# Side-chain edits at the interface of a minibinder against A7UA95

The starting design is an 86-residue minibinder that lays its third and fourth helices against a helical surface of the target, the protein with UniProt accession A7UA95.

Target sequence, possibly a single domain of the protein: ASLSLLSISDLVPDLQFIFFWMSNAIEILYFIQQKSPAYMQTIELMDDKAGSKESLLSATISANEEAMTILEEVIMYTFQQCVYYITKTLYVVLPGLLDCNPFGTEPSSEQCRRAAGVCVCAVCVMPEAVRRVVSVFQTTSDLLQQYQVHSEIQSQMFAYLFFFTNVSLFNQLIDKGPARGWFQRSRVLQIQASVKILLDWAKGAGHNHLAQKFFAKFCSTVTILASPPQQLSQMSWKALCAEHPSLKPVQLHRILTQYQLMAELGPLPIWQPSSEDEAYIYRTVDLLESFENH

Starting design: SDEAERMAEDARRMIEEAQRLAEQGNHEEAIRLLLEAAEIAARSGDPYLIAKVALTAIVIAFQTGDEDVIRRAEEVLRRAKELMRS

A model of the two together, with the target as the first chain:
Amino acid sequence: ASLSLLSISDLVPDLQFIFFWMSNAIEILYFIQQKSPAYMQTIELMDDKAGSKESLLSATISANEEAMTILEEVIMYTFQQCVYYITKTLYVVLPGLLDCNPFGTEPSSEQCRRAAGVCVCAVCVMPEAVRRVVSVFQTTSDLLQQYQVHSEIQSQMFAYLFFFTNVSLFNQLIDKGPARGWFQRSRVLQIQASVKILLDWAKGAGHNHLAQKFFAKFCSTVTILASPPQQLSQMSWKALCAEHPSLKPVQLHRILTQYQLMAELGPLPIWQPSSEDEAYIYRTVDLLESFENH
Amino acid sequence: SDEAERMAEDARRMIEEAQRLAEQGNHEEAIRLLLEAAEIAARSGDPYLIAKVALTAIVIAFQTGDEDVIRRAEEVLRRAKELMRS
């Protein structure tokens, strides 16, 4: 029952309401932008009797500014409301990515199994936990297209959703990973495979660039943790920082510490932070990311 | 023209009263007034007035919890959009 309350499908009517009014506000913005130059020109061509032309021009400029203020407030409010509903669901379903086993999933039909390389029914072969996350993104995409929401707003929406996913997964991995066994290599490989399914969705939906930018910290973390010990132990601190710029030095240090514990490696001189980074790490105790947009 | 200017002033006054009614929670009367104002605003030739009618209806739709008021706000918006196109 609680899982059905948190399903994205239960929130579709609320999202449809918001997107309907948002798309209409955008249409009104377009109308104003389209009509404003001609109306202003009409005023400028009027007979200037008793100064009424200047008064009308001033009132028109003021009316335009008032309308734009209201419009911006409505669009911002509706965007924030959409994000609130979507991320409420996303927050609940994302932890499942860390616990699922995508390698054990069997295609739901014989036809899907025979055509695995060309099967358009990718959802039928993915773990339920991954399917729930992808469904949030797919439903959001479907609604945005249904209501013809402006492409820039769609991009901002998905940028925020990837950012939210990044922060949520990273924070849970750092905070709960040791107790949950999520740093074990076999588990990390399962997490990496689950993340790849979401990234493949993002690429197919035309949002690859947004995922690359806003989901980078978690993806870098998983990439490091999935690396074979022989390969990773040959990479210096400087090389790792350069390859993974999305990670703060304190975060990279913590990830390498967990990797050493999992791989039963002692401290490696090659992973010693630079003096500058070491000073930063010493001063910084908070490893977690903020959900506030940076 | 003097007629268009008079209509613009009438529409402006009606929209301001609708906004006041909405702030007081009287959304049903605000919507009724907006529907009337839409016709006058369109005849005034001032595109900002008809846009303001539509925007006020959108704001009311988010302020109310009443499905009947929402449906009527949608009617105002639909009518305003028709008038914007003519």

Along binder helix 3, Tyr48 sits among target Ile32, Tyr39, Thr60, Ala63 and Asn64 and hydrogen-bonds to Ser36, while binder Ile58, Ala61 and Phe62 gather around target Trp21. From helix 4, Lys81 and Arg85 form salt bridges with target Glu27.

All structures and changes in binding described here come from computational prediction, not from experiment. Each trial is made on the best design so far, called the baseline, and compared with it.

## 1. Ala51→Val

The edit Ala51→Val, in helix 3, is predicted to impair binding and is not kept. Alanine touches only target Ile32, whereas valine also reaches Ile28 and Phe31. However, binder Ala54 and Leu55 lose target Ile28, and binder Lys52 loses its salt bridge to target Glu66. In this background, the branched side chain may disturb its neighbours more than it adds.

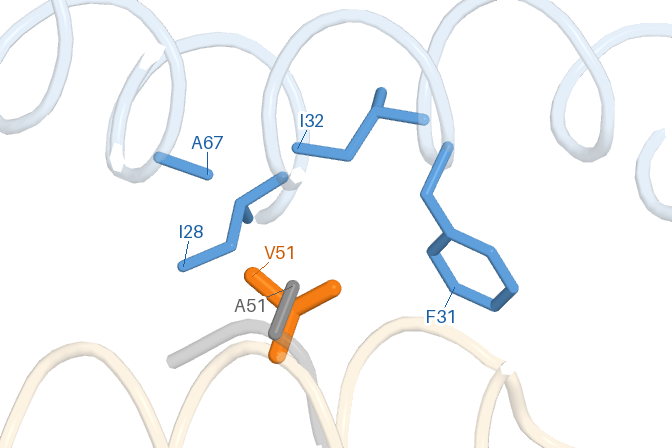
Ala51→Val near target Ile28, Phe31 and Ile32, with the old side chain gray, the new one orange and target residues blue. The close-ups each come from a single predicted structure, whose polar contacts are dashed; some don't hold up in repeat predictions, and the text doesn't count them.

## 2. Ala61→Tyr

With Ala61→Tyr, further along helix 3, computed binding goes down sharply, so alanine stays. Its methyl group rests against target Trp21, while the tyrosine cannot be placed reliably. A plausible inference is that there is no room here for a large ring.

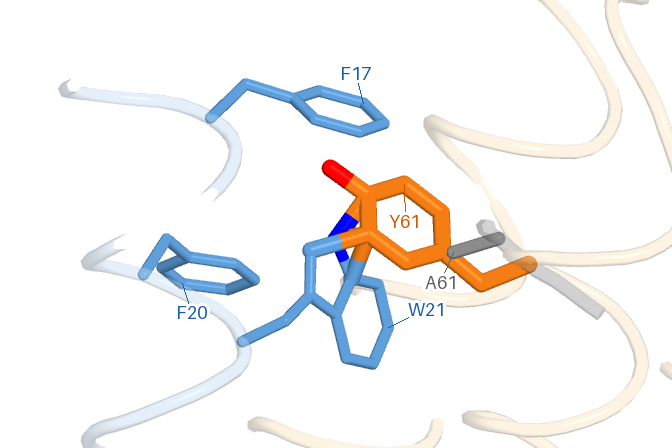
Ala61→Tyr beside target Phe17, Phe20 and Trp21.

## 3. Phe62→Leu and Ile70→Met

Together, Phe62→Leu in helix 3 and Ile70→Met in helix 4 are expected to enhance affinity, and both enter the baseline. Leucine keeps the phenylalanine's contacts with target Trp21, Tyr77 and Thr78 but gives up Phe17. Methionine also leaves target Phe17 and only grazes Trp21. The smaller leucine may fit this largely aromatic patch more easily, although neither edit is tested alone.

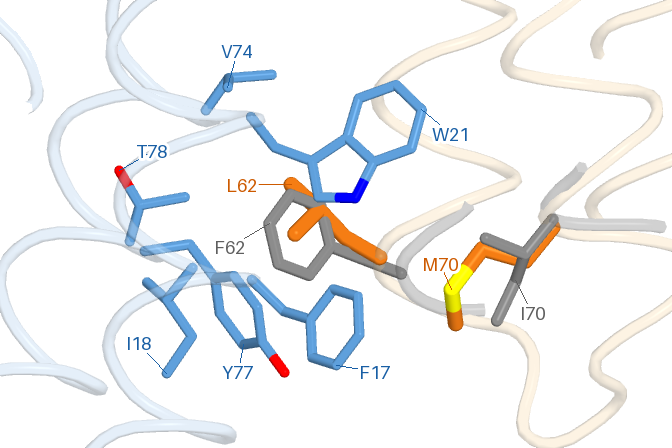
Phe62→Leu and Ile70→Met with target Phe17, Trp21, Tyr77 and Thr78.

## 4. Met70→Ile and Leu77→Phe

The helix 4 edits Met70→Ile and Leu77→Phe leave computed binding about the same and are not adopted. Isoleucine restores the contact with target Phe17. Phenylalanine keeps the leucine's partners, target Trp21 and Asn24, and adds Ile28, but binder Lys81 loses its hydrogen bond to target Asn24. The nonpolar gains and polar loss may cancel.

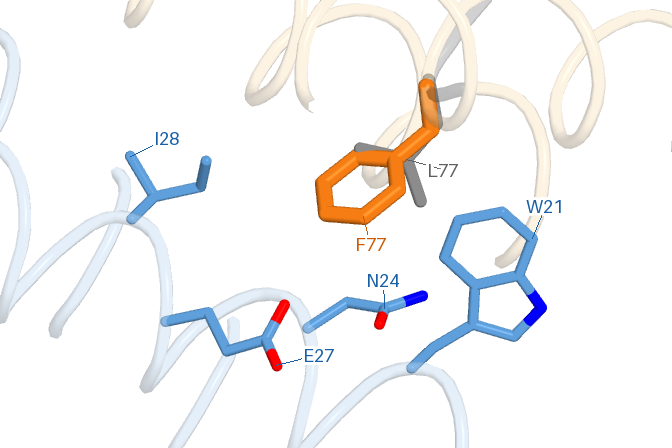
Leu77→Phe near target Trp21, Asn24 and Ile28.

## 5. Gln19→Lys, Tyr48→His and Met70→Val

A design with Gln19→Lys, Tyr48→His and Met70→Val scores roughly level with the baseline, which stands. Lys19, in helix 1, forms a salt bridge with target Glu66, and binder Val70 reaches target Phe17. Histidine preserves the hydrogen bond to target Ser36, but its smaller ring loses Ile32, Tyr39 and Thr60. Binder Glu16 also comes near the like-charged target Glu66, so gains may be masking costs.

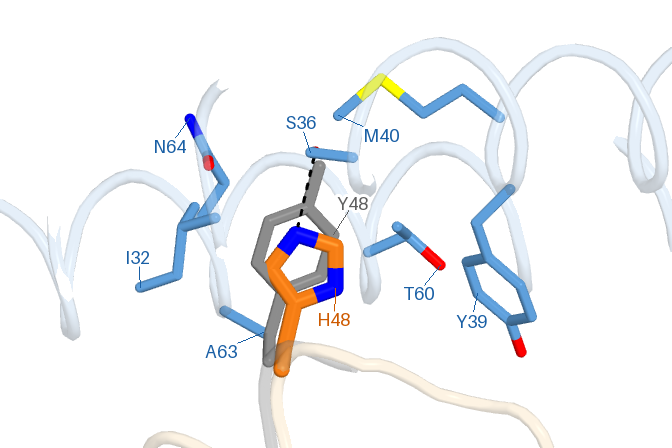
Tyr48→His among target Ser36, Tyr39, Thr60, Ala63 and Asn64.

## 6. Ala51→Val, Ile60→Leu and Arg78→Trp

Combining Ala51→Val, Ile60→Leu and Arg78→Trp has little predicted effect, and the baseline is unchanged. Valine again extends from target Ile32 to Ile28 and Phe31, while binder positions 60 and 78 make no lasting target contact before or after. The contacts do not explain why the penalty of trial 1 is absent.

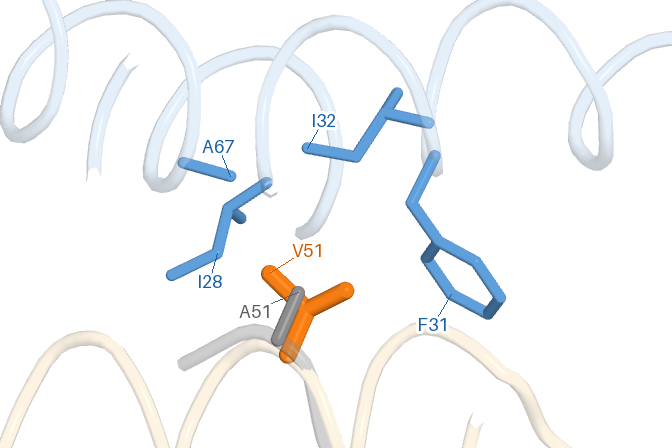
Ala51→Val with target Ile28, Phe31, Ile32 and Ala67.

## 7. Leu21→Ile, Ala51→Val, Leu55→Ile, Ile60→Leu and Met70→Ile

The modelled interaction gets slightly stronger with Leu21→Ile, Ala51→Val, Leu55→Ile, Ile60→Leu and Met70→Ile, and all five are carried forward. In helix 3, Ile55 retains target Ala67, Ile70 and Leu71 but releases Ile28, which binder Val51 now touches. The binder's own Ile70 regains target Phe17, and its positions 21 and 60 stay off the interface.

Elsewhere, binder Tyr48 gains a hydrogen bond to target Asn64, while binder Lys52 loses its salt bridge. Val51 and Ile55 may share this hydrophobic surface better than valine and leucine do, but no single edit can be credited.

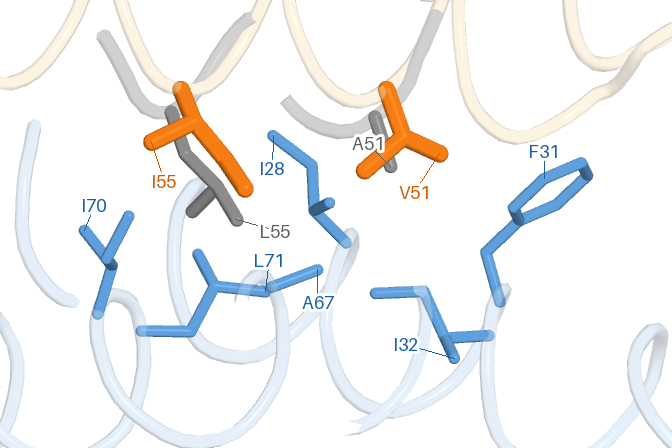
Leu55→Ile and Ala51→Val against target Ile28, Phe31, Ile32, Ala67, Ile70 and Leu71.

## 8. Gln19→Lys, Ala37→Ser, Val59→Ile and Met84→Leu

Predicted affinity hardly moves with Gln19→Lys, Ala37→Ser, Val59→Ile and Met84→Leu, so the set is dropped. In helix 3, the longer Ile59 settles against target Val74, which valine only brushes. Near the end of helix 4, Leu84 keeps target Phe31 but lacks the methionine's reach to Ile28, perhaps offsetting that gain. Binder Lys19 and Ser37 have no consistent target partner.

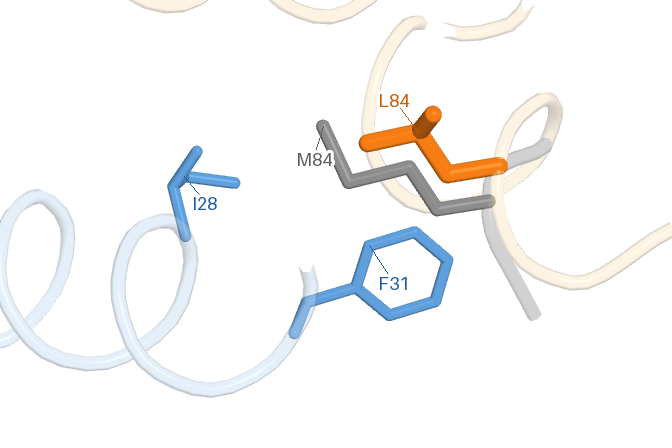
Met84→Leu beside target Ile28 and Phe31.

## 9. Asn26→Asp, Ile50→Leu, Met84→Leu and Arg85→Tyr

The edits Asn26→Asp, Ile50→Leu, Met84→Leu and Arg85→Tyr score about even with the baseline and do not replace it. Arg85 by now only skims target Glu27, whereas tyrosine hydrogen-bonds to it and leans on Phe31. Against this, binder Val51 loses target Phe31 and Ile32, and binder positions 54 and 84 lose target Ile28. Binder Asp26, in a loop, and Leu50 do not steadily engage the target.

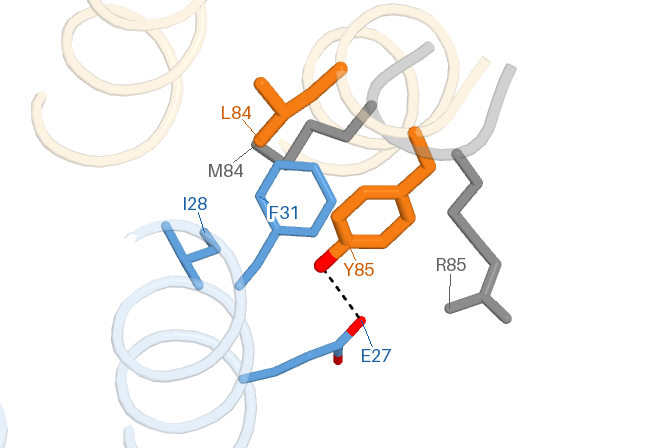
Arg85→Tyr and Met84→Leu near target Glu27, Ile28 and Phe31.

## 10. Arg13→Gln, Val59→Ile and Arg85→Tyr

No clear change in affinity is expected from Arg13→Gln, Val59→Ile and Arg85→Tyr, and the baseline holds. Tyr85 again engages target Glu27 and Phe31, but Ile59 remains as marginal as valine, and Gln13, in helix 1, is off the interface. Binder Tyr48 loses target Ala63 and its hydrogen bond to Asn64, which may balance the new contacts.

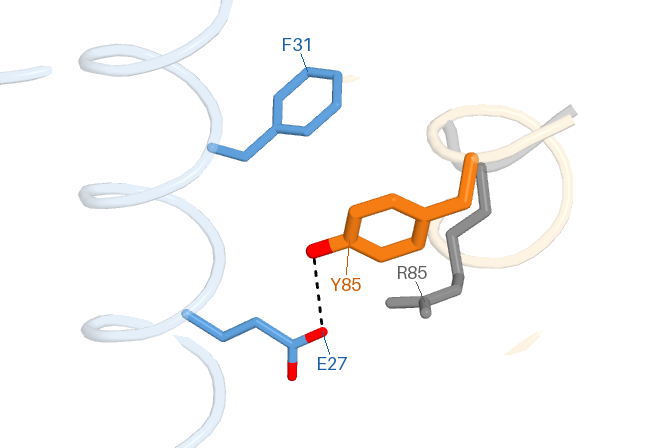
Arg85→Tyr with target Glu27 and Phe31.

## 11. Met84→Leu and Arg85→Tyr

On their own, Met84→Leu and Arg85→Tyr leave the modelled interaction about as strong as before, and the baseline remains. Both new side chains meet target Phe31, and the tyrosine hydrogen-bonds to Glu27. Binder Val51 loses that phenylalanine, and binder positions 54 and 84 lose target Ile28, suggesting that the pair mainly redistributes contact.

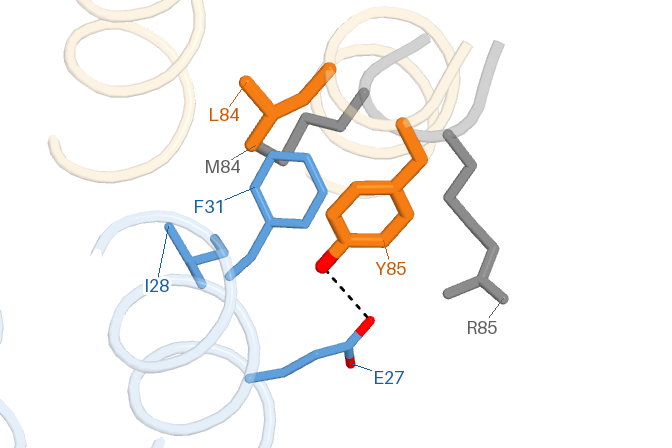
Arg85→Tyr and Met84→Leu beside target Glu27, Ile28 and Phe31.

## 12. Arg32→Glu, Val59→Ile, Met84→Leu and Arg85→Tyr

With Arg32→Glu, Val59→Ile, Met84→Leu and Arg85→Tyr, the design scores slightly above the baseline and replaces it. Leu84 and Tyr85 behave as in trial 11, so the margin appears to involve the other two edits. Ile59 rests on target Val74, though it also does so in trial 8 without a net gain. Binder Glu32 reverses a charge in helix 2 but has no stable target contact, so the contacts leave the cause unresolved.

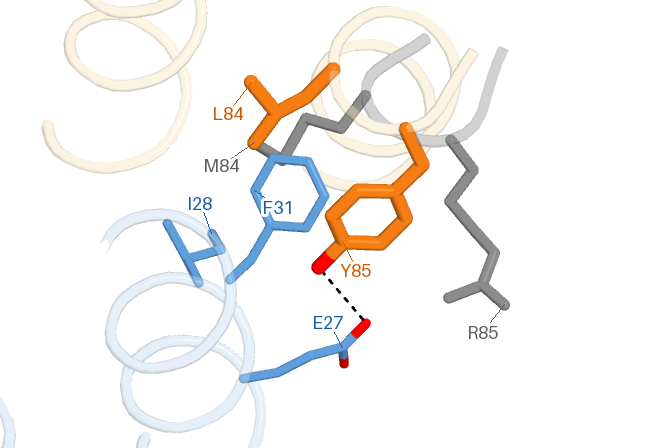
Arg85→Tyr and Met84→Leu with target Glu27, Ile28 and Phe31.

## 13. Ile55→Met

Computed binding is essentially unchanged by Ile55→Met, and isoleucine is retained. The flexible methionine keeps target Ile70 and Leu71 and exchanges Ala67 for Ala25 and Val74. Meanwhile, binder Ile58 loses target Ala25, and binder Tyr48 its hydrogen bond to target Asn64. This hydrophobic site seems to accept several side-chain shapes.

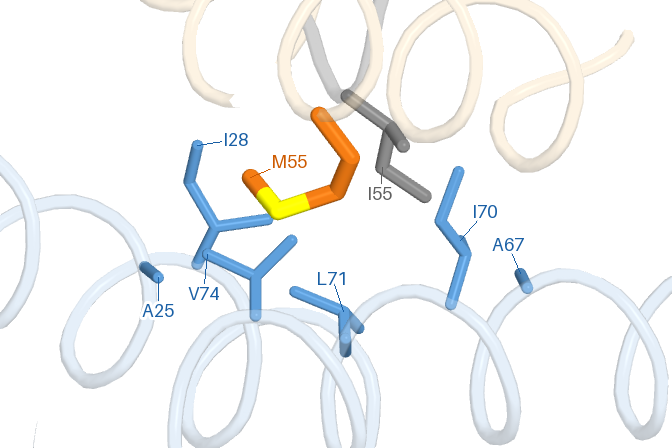
Ile55→Met among target Ala25, Ala67, Ile70, Leu71 and Val74.

## 14. Pro47→Gln and Ile70→Tyr

The pair Pro47→Gln and Ile70→Tyr is expected to reduce affinity and is discarded. Proline, at the start of helix 3, lies against target Tyr39, which glutamine only glances. Tyrosine contacts target Phe17, as isoleucine does. Binder Tyr48 loses target Ala63 and its hydrogen bond to Asn64, so the rigid proline may help position it, although either edit could be responsible.

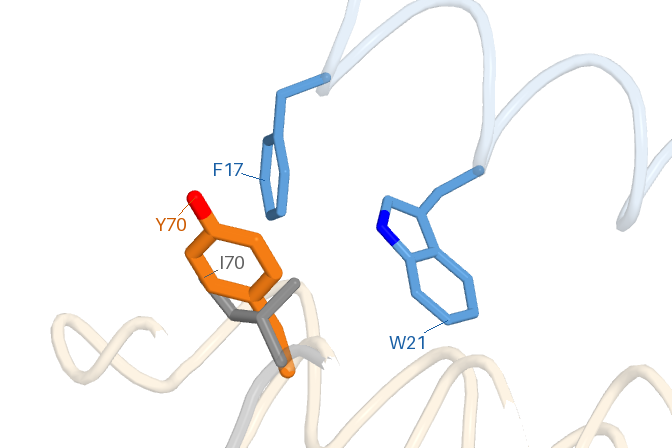
Ile70→Tyr near target Phe17 and Trp21.

## The resulting design and what the predictions favor

The best design is that of trial 12, which scores far above the start and has a confidently predicted interface.

Final design: SDEAERMAEDARRMIEEAQRIAEQGNHEEAIELLLEAAEIAARSGDPYLIVKVAITAIILALQTGDEDVIRRAEEVLRRAKELLYS

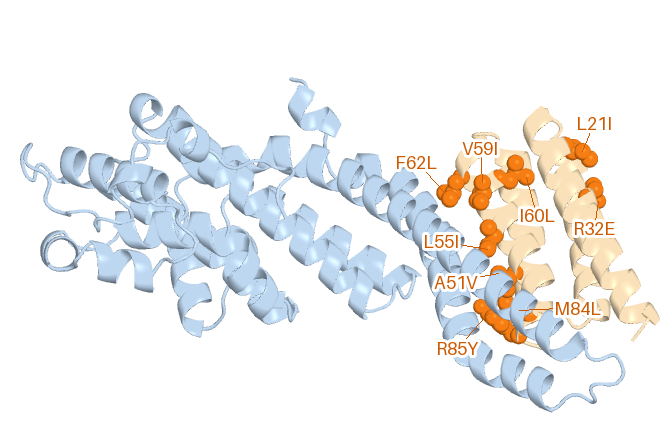
The final complex, with the target pale blue, the binder pale orange and side chains that differ from the start as orange spheres.

The predictions favor an aliphatic core along binder helix 3. Val51 meets target Ile28, binder Ile55 covers target Ala67, Ile70 and Leu71, and binder Ile59 reaches target Val74. The target's aromatic patch of Phe17, Phe20 and Trp21 is served by binder Ile58, Leu62, Ile70 and Leu77, all medium-sized hydrophobic residues, together with Glu74 and a small Ala61.

Around this core, the favored design combines rings with polar groups. Binder Tyr48, next to Pro47, hydrogen-bonds to target Ser36 and Asn64, and binder Lys81 pairs with target Asn24 and Glu27. Binder Tyr85 also bonds to that glutamate and joins Leu84 on target Phe31.

The predictions argue most strongly against a bulky ring at binder position 61. They also disfavor Gln47 combined with Tyr70, and Val51 as a lone edit to the starting design. Added contacts often come with losses elsewhere, and every computed gain here arises from a combination of edits, so each side chain is best judged together with its neighbours.